Researcher: The target is the penicillinase repressor from Bacillota: MNDHIALADSEWRLMQIVWEKAPCTFRQICDAACPAYGWTKHAVISYLKRMEAKGAIRAEDAKPVRLYVPLLDRGEAVREETEDVLARVYNGNVLLMMQSAARAKELTDAELDALERLLREGRRRDE

The starting nanobody, numbered sequentially along its chain, is: QVQLQESGGGLVQPGGSLRLSCAASGTNFSRLFLGWYRQAPGKERELVASINPRGISAYAESVEGRFTISRDNVKNTLYLQMNSLKPEDTAMYYCRDFRSQSWGQGTQVTVSS

Predicted complex (target, then binder):
């Protein structure tokens, strides 16, 4: 697939806001991001310009304001990032990645149950 | 391909009400970022209201408190309830899908005595 978009860490943070609030103005984005991350308005402007250049978002002229909307699909972005990290950091070793994630964060019982169910369903489909 | 069809426009007296509908097809409606625009004669098309997949809505200052945007994900339909209509609201009203940049054909609203 040739439509992957590689987001920097700051851009990932802003994409979460855009996916949640779009169509949204610069002010709405900054009101969420600036206090949460300690960023200036200039930094947010710079990040949004890079995201536009990458094709992750688009600005729409909507008199009297300018609105941002996501072009990048969240599910696709998460999948592609996960595949990239798996290849680069874990050398394709899914078990190592899962072990590392489990050590980095305690999983709730609900999360463990959901993961067990997903793994069982995957095995049955292959039978 | 998103296809959009507006309806519900008409002639109404000042102070009256209308409800516009926009039927959407060709995509998963529940994931759409949608809005209503309007264009009065000789003016640029302007945003009236917007709504996202989570139901978060916003309004142009000129219509806030009078208009209500809503969506019905079962019927795949976007609505604009317009109350306390003024002659200044006279315009062609368009449905918009922001991500695909699709427009409907428009529906005329005329507010006149």
């Amino acid at each position: 697939m040739n439509d992957h978009i590689a987001l920097a860490d700051s851009e990932w943070r802003l994409m979460q806001i855009v996916w949640e609030k779009a169509p949204c103005t610069f002010r709405q984005i900054c009101d969420a991001a600036c206090p949460a991350y300690g960023w200036t308005k200039h930094a947010v402007i710079s990040y949004l310009k890079r995201m536009e250049a990458k094709g992750a978002i688009r600005a729409e002229d909507a008199k009297p304001v300018r609105l941002y909307v996501p072009l990048l699909d969240r599910g696709e972005a998460v999948r592609e990032e996960t595949e990239d990290v798996l290849a680069r950091v874990y050398n394709g070793n899914v078990l190592l990645m899962m072990q590392s994630a489990a050590r980095a964060k305690e999983l709730t019982d609900a999360e463990l149950d959901a993961l067990e169910r997903l793994l069982r369903e995957g095995r049955r489909r292959d039978e | 391909q998103v296809q959009l069809q507006e309806s519900g426009g008409g002639l109404v007296q000042p102070g009256g009400s209308l409800r516009l509908s926009c039927a959407a097809s060709g995509t998963n409606f529940s994931r759409l970022f949608l809005g209503w625009y309007r264009q009065a004669p000789g003016k640029e098309r302007e945003l009236v209201a917007s709504i996202n997949p989570r139901g978060i809505s916003a309004y142009a200052e000129s219509v806030e408190g009078r208009f209500t945007i809503s969506r019905d994900n079962v019927k795949n339909t976007l609505y604009l309830q317009m109350n306390s209509l003024k002659p200044e609201d006279t315009a062609m009203y368009y449905c918009r899908d922001f991500r695909s940049q699709s427009w409907g054909q428009g529906t005329q609203v005329t507010v006149s005595s």

Modeller: All structures and binding effects here are computed estimates, and confirming them would take experiments.

Researcher: What does the first step do, with F33G in the binder's CDR1 and R99V in its CDR3?

Modeller: Computed binding goes down sharply. Binder Phe33 rests against target Ala22 and Pro70, while binder Arg99 touches that proline and makes a backbone hydrogen bond to target Arg58. The variant has no reliable pose, and either substitution could be responsible.

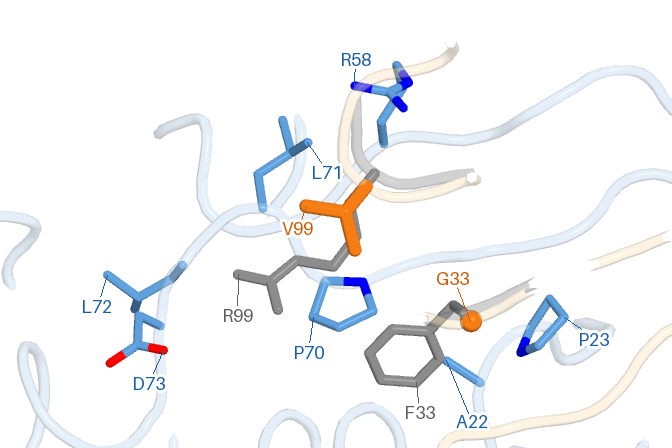
F33G and R99V laid onto the earlier pose near target Ala22, Arg58 and Pro70, with old side chains gray, new ones orange and target residues blue. In every panel, a dashed line is a polar contact in that particular model; a bond that most other predictions lack is treated as absent in the text.

Researcher: What about R54W in CDR2 with Q101L in CDR3?

Modeller: The pair is computed to be strongly unfavorable. Binder Arg54 forms a salt bridge with target Glu20, and binder Gln101 lies against target Arg58. Neutral tryptophan cannot keep that charge pairing, but the new contacts are too uncertain to describe.

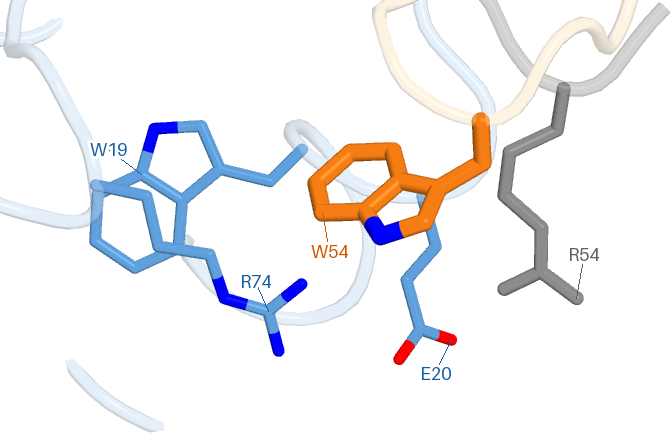
R54W beside target Trp19, Glu20 and Arg74.

Researcher: And the CDR3 neighbors F98T and R99K?

Modeller: They come out far behind in the prediction, with no settled placement. Binder Phe98 spans target Pro23, Glu60, Leu67 and Val69. Threonine is probably too small to cover that patch, though the lysine may also contribute.

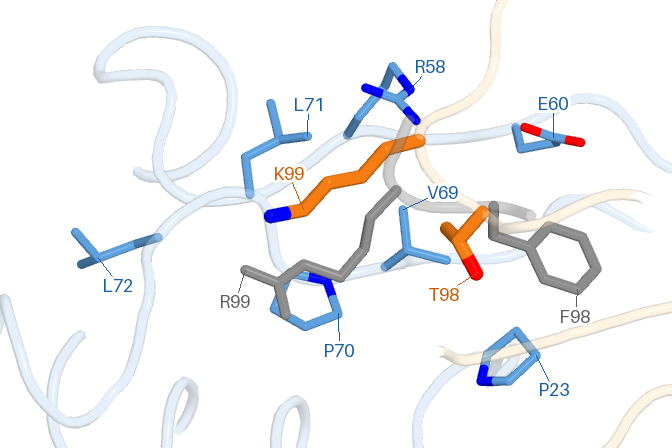
F98T and R99K overlaid on the earlier pose near target Pro23, Arg58 and Val69.

Researcher: How does F33W fare with N52H in CDR2?

Modeller: This step is predicted to destabilize the complex greatly. Binder Asn52 hydrogen-bonds to the target backbone at Glu20 and Ala22, beside the patch under binder Phe33. Two larger side chains might crowd this area, although no dependable pose shows it.

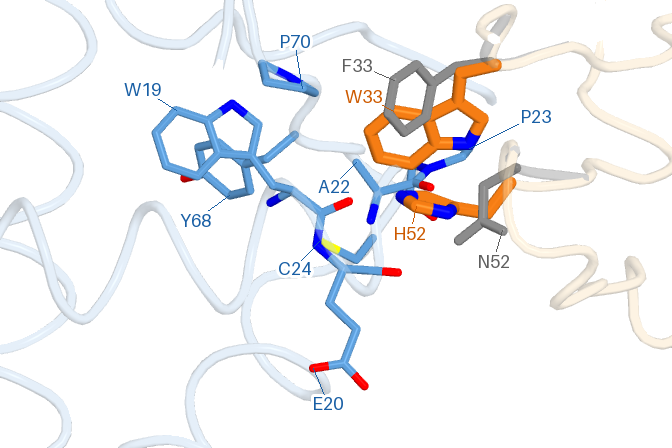
F33W and N52H on the earlier pose near target Glu20, Ala22 and Pro70.

Researcher: What happens with R31P, S50N, F98R and R99P, across all three loops?

Modeller: Computed binding goes down steeply, and the pose is unresolved. In the incumbent, binder Arg31 pairs with target Asp73, and binder Ser50 touches target Pro23. The variant removes that positive charge, swaps the Phe98 ring for a charged group and adds backbone-restricting prolines, so no single cause stands out.

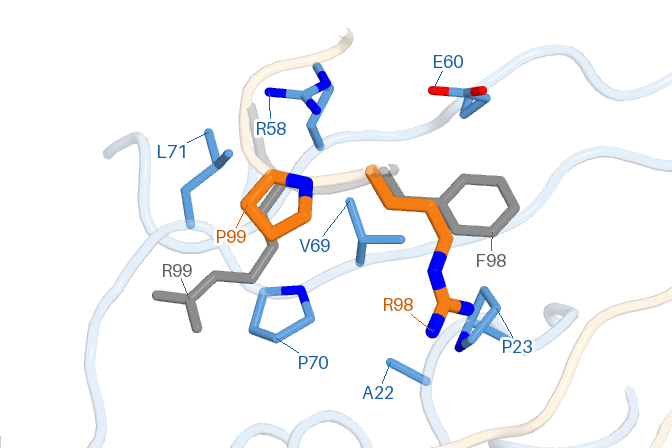
F98R and R99P on the earlier pose near target Pro23, Arg58 and Glu60.

Researcher: And R31K in CDR1 with I56T in CDR2?

Modeller: That comes out ahead in the prediction and becomes the incumbent. Binder Lys31 keeps the positive charge and the salt bridge to target Asp73. Binder Thr56, like the isoleucine, only grazes target Glu20. These similar contacts don't explain the gain.

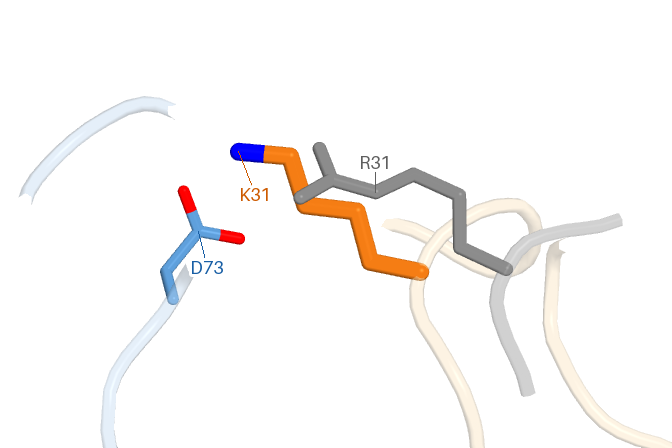
R31K beside target Asp73.

Researcher: From there, what do F33G, S50N, R96F and R99K do?

Modeller: Together they are computed to be highly unfavorable, leaving no trustworthy pose. Binder Arg96, in CDR3, has a salt bridge to target Glu60 that phenylalanine cannot make, and glycine again removes the binder's ring at 33. Both losses plausibly matter, but neither is isolated.

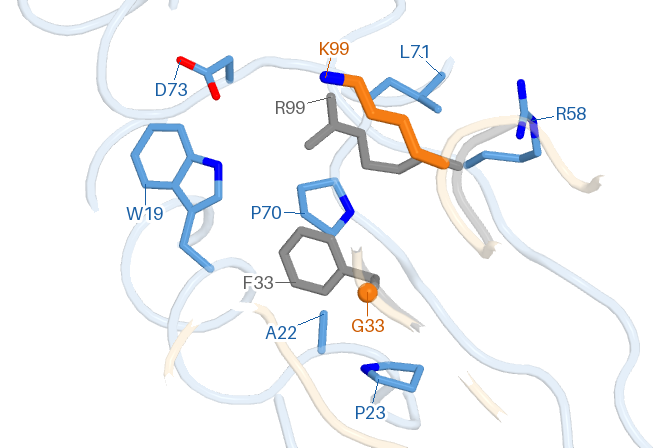
R99K and F33G on the earlier pose near target Ala22, Arg58 and Pro70.

Researcher: How about R54N, R96Y, R99D and Q101W?

Modeller: The set falls far behind in the prediction. It removes the binder arginines that pair with target Glu20 and Glu60, and alters both Arg99 and Gln101, which meet target Arg58. The large charge shift may contribute, but the variant cannot be placed reliably.

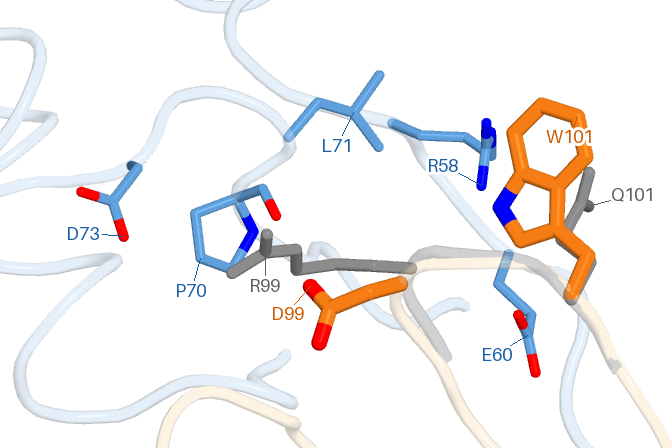
R99D and Q101W on the earlier pose near target Arg58, Glu60 and Pro70.

Researcher: What comes of F33Y with F98I?

Modeller: Computed binding goes down. Binder Tyr33 keeps the packing against target Ala22 and Pro70. Binder Ile98 retains target Val69 and shows a backbone hydrogen bond to target Arg58, but misses Pro23 and Glu60, which phenylalanine reaches. The binder's framework Tyr37 also loses target Ala62. Reduced packing seems the likeliest cost.

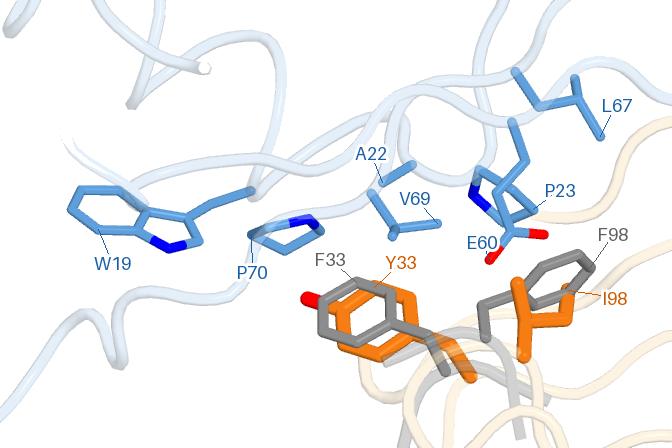
F98I and F33Y among target Ala22, Pro23, Val69 and Pro70.

Researcher: And K31T, F33Y, N52R and R96T?

Modeller: They are predicted to destabilize the complex severely. The threonines cannot sustain the salt bridges to target Asp73 and Glu60, and a long arginine replaces the binder's compact, backbone-binding Asn52. Without a credible pose, these remain possible explanations.

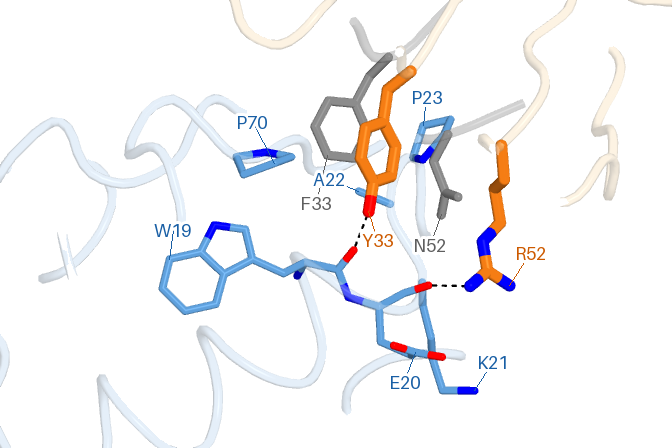
N52R and F33Y near target Trp19, Glu20 and Ala22.

Researcher: What about R54Y and A58N, both in CDR2?

Modeller: This step is computed to be favorable, and both substitutions carry forward. Binder Arg54 pairs with target Glu20 but sits near the like charge of target Arg74. Tyrosine instead lies against target Trp19, Glu20 and Arg74 and hydrogen-bonds to that arginine, plausibly relieving repulsion. Binder Asn58 hydrogen-bonds to target Gln28, where alanine has no lasting contact, and binder Thr56 gains a hydrogen bond to the target's Glu20 backbone. The credit can't be divided.

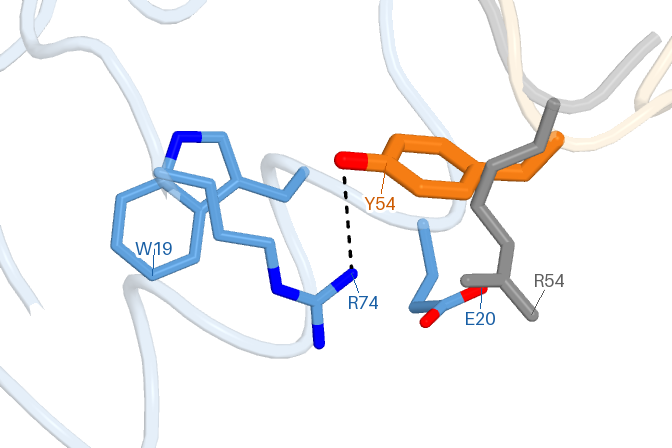
R54Y beside target Trp19, Glu20 and Arg74.

Researcher: How do Y54R, N58D, R96K and F98M compare with that incumbent?

Modeller: They come out far behind in the prediction, with the binding geometry uncertain. Arginine may restore the repulsion with target Arg74, aspartate cannot donate a side-chain hydrogen bond to target Gln28, and methionine offers no ring to target Pro23 and Val69. Lysine keeps the charge at 96 but changes its shape.

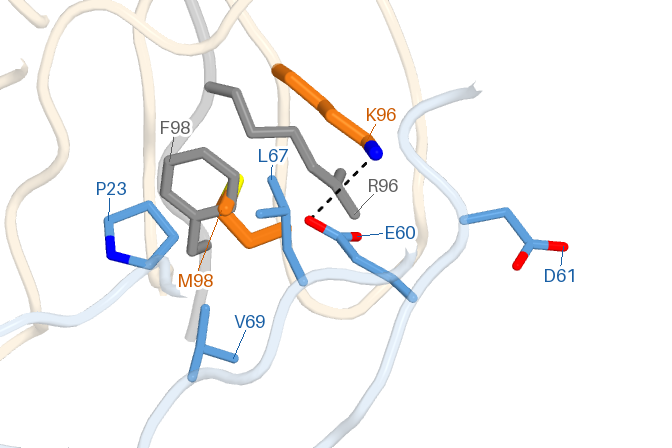
F98M and R96K near target Pro23, Glu60 and Val69.

Researcher: What is the effect of F33Y, S57I, R96Y and R99T?

Modeller: Computed binding goes up, making this the incumbent. Binder Tyr33 keeps target Ala22 and Pro70 and adds target Trp19, through packing and a hydrogen bond to its backbone, presumably from the new hydroxyl. Binder Tyr96 trades the salt bridge with target Glu60 for a hydrogen bond and packing, and binder Thr56 now reaches target Lys21.

Binder Thr99 only brushes target Arg58, giving up arginine's contacts, and CDR2 position 57 makes no steady contact before or after. The tyrosines may supply the gain, but each also appears in earlier losing combinations, so context probably matters.

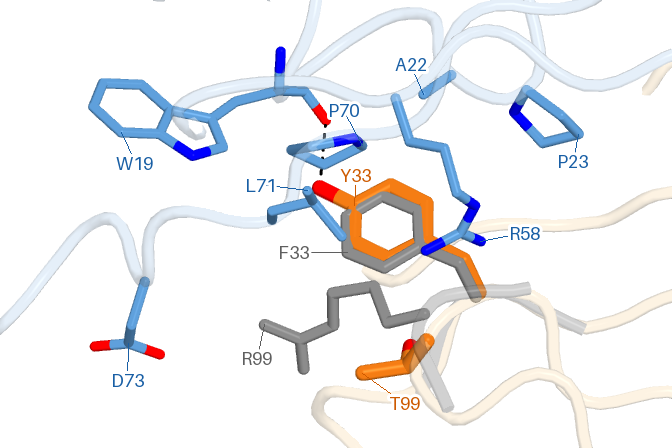
F33Y and R99T near target Trp19, Ala22, Arg58 and Pro70.

Researcher: And Y54N with F98L?

Modeller: The pair is predicted to destabilize the complex. Binder Asn54 hydrogen-bonds to the target's Trp19 backbone but lacks tyrosine's packing and its bond to target Arg74. Binder Leu98 holds target Pro23, Val69 and Arg58 while losing Glu60 and Leu67. Packing of binder Tyr33 on target Trp19, and of binder Thr56 on target Lys21, also disappears.

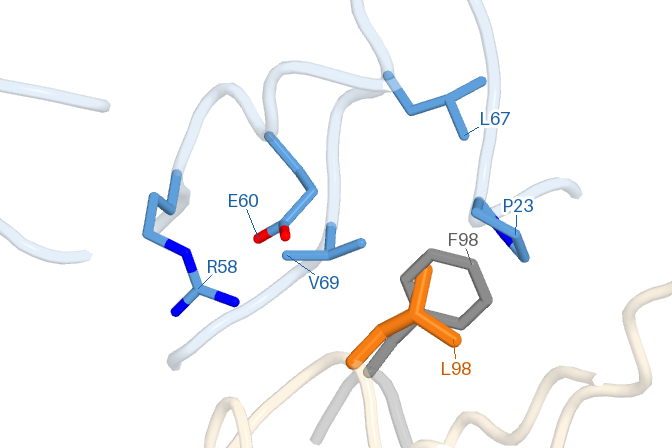
F98L among target Pro23, Glu60, Leu67 and Val69.

Researcher: What if Y54H accompanies F98L instead?

Modeller: That is also computed to be unfavorable. Binder His54 touches target Glu20 and hydrogen-bonds to target Arg74 and the Trp19 backbone, yet doesn't pack against that tryptophan. The losses at binder positions 33, 56 and 98 recur. The shared leucine is a reasonable suspect, though it never appears alone.

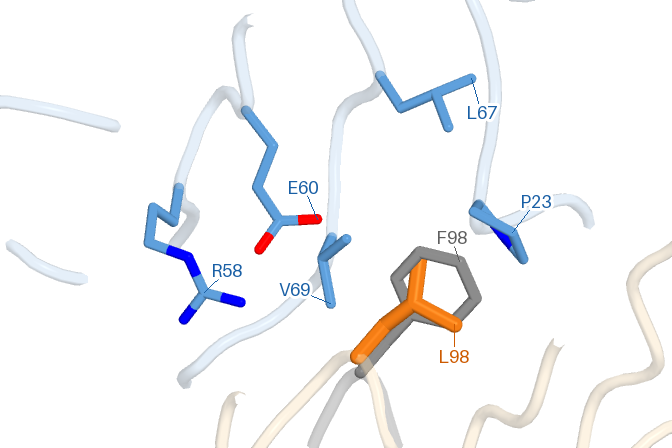
F98L with target Pro23, Arg58, Glu60, Leu67 and Val69.

Researcher: How do N52K and T56L fare in CDR2?

Modeller: Computed binding goes down a long way, and no clear pose emerges. Binder Asn52 and Thr56 both hydrogen-bond to the target backbone at Glu20. Lysine may be too long for that arrangement, and leucine has no polar side-chain group.

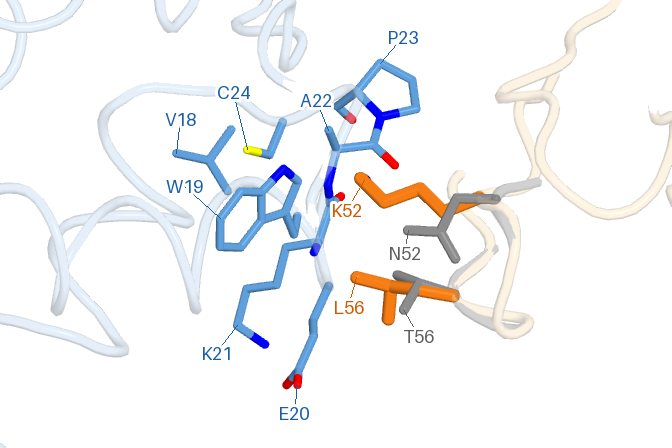
N52K and T56L on the earlier pose near target Glu20, Lys21 and Ala22.

Researcher: And S50V with N52Q, in the same loop?

Modeller: This variant comes out far behind in the prediction. Binder Val50 still touches target Pro23, and binder Gln52 keeps the hydrogen bonds to the target backbone. However, binder Tyr33 and Tyr54 lose their packing on target Trp19, and Tyr54 also loses target Glu20, although binder Lys31 gains packing on target Asp73. The added bulk may displace the neighboring rings.

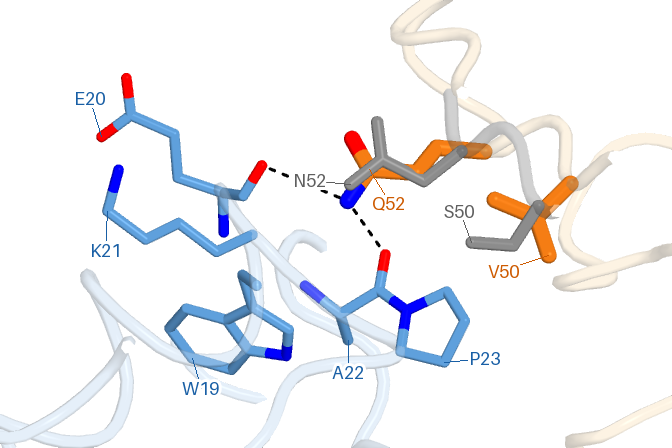
N52Q and S50V beside target Glu20, Ala22 and Pro23.

Researcher: What about Y33H with Y96W?

Modeller: They are predicted to destabilize the complex greatly. Binder His33 keeps target Ala22 and Pro70 but loses both the packing and the hydrogen bond at target Trp19. Binder Trp96 lies against target Glu60 without hydrogen-bonding to it. This suggests that the tyrosine hydroxyls matter, at one position or both.

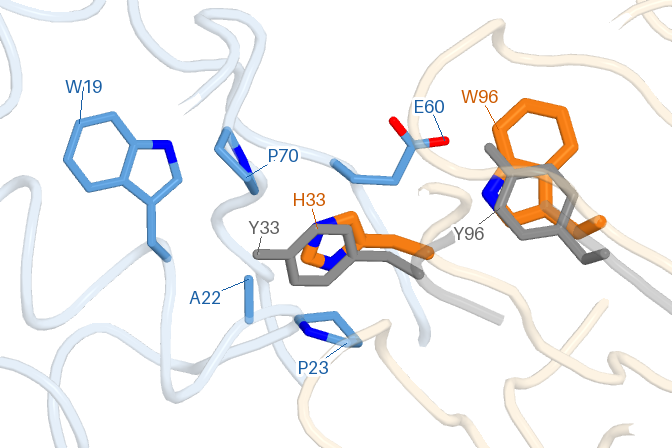
Y33H and Y96W near target Trp19, Ala22, Glu60 and Pro70.

Researcher: Which design is best overall?

Modeller: The incumbent carrying R31K, F33Y, R54Y, I56T, S57I, A58N, R96Y and R99T. It comes out far ahead of the start in the prediction, with a confidently modelled interface.

Its sequence is: QVQLQESGGGLVQPGGSLRLSCAASGTNFSKLYLGWYRQAPGKERELVASINPYGTINYAESVEGRFTISRDNVKNTLYLQMNSLKPEDTAMYYCYDFTSQSWGQGTQVTVSS

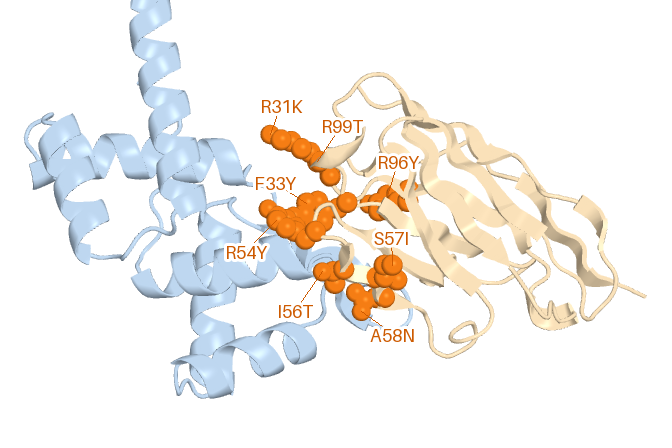
The whole final complex, with the target pale blue, the binder pale orange and side chains that differ from the start as orange spheres.

Researcher: So what does this target want from a binder?

Modeller: The predictions favor tyrosines that both pack and hydrogen-bond: binder Tyr33 at target Trp19, Ala22 and Pro70, binder Tyr54 at target Trp19, Glu20 and Arg74, and binder Tyr96 at target Glu60. They also favor binder Phe98 across the largely nonpolar patch of target Pro23, Leu67 and Val69.

Around those rings, they favor compact polar binder residues: Ser50 by target Pro23, Asn52 and Thr56 along the target backbone, and Asn58 at target Gln28. A positive charge at binder position 31 pairs with target Asp73, and binder Gln101 meets target Arg58 and Glu60.

Because the substitutions come in groups, each preference is an inference. With that limit, the predictions favor designs that avoid replacing binder Phe98, enlarging Asn52, stripping the ring from position 33 or leaving position 96 without a polar link to target Glu60.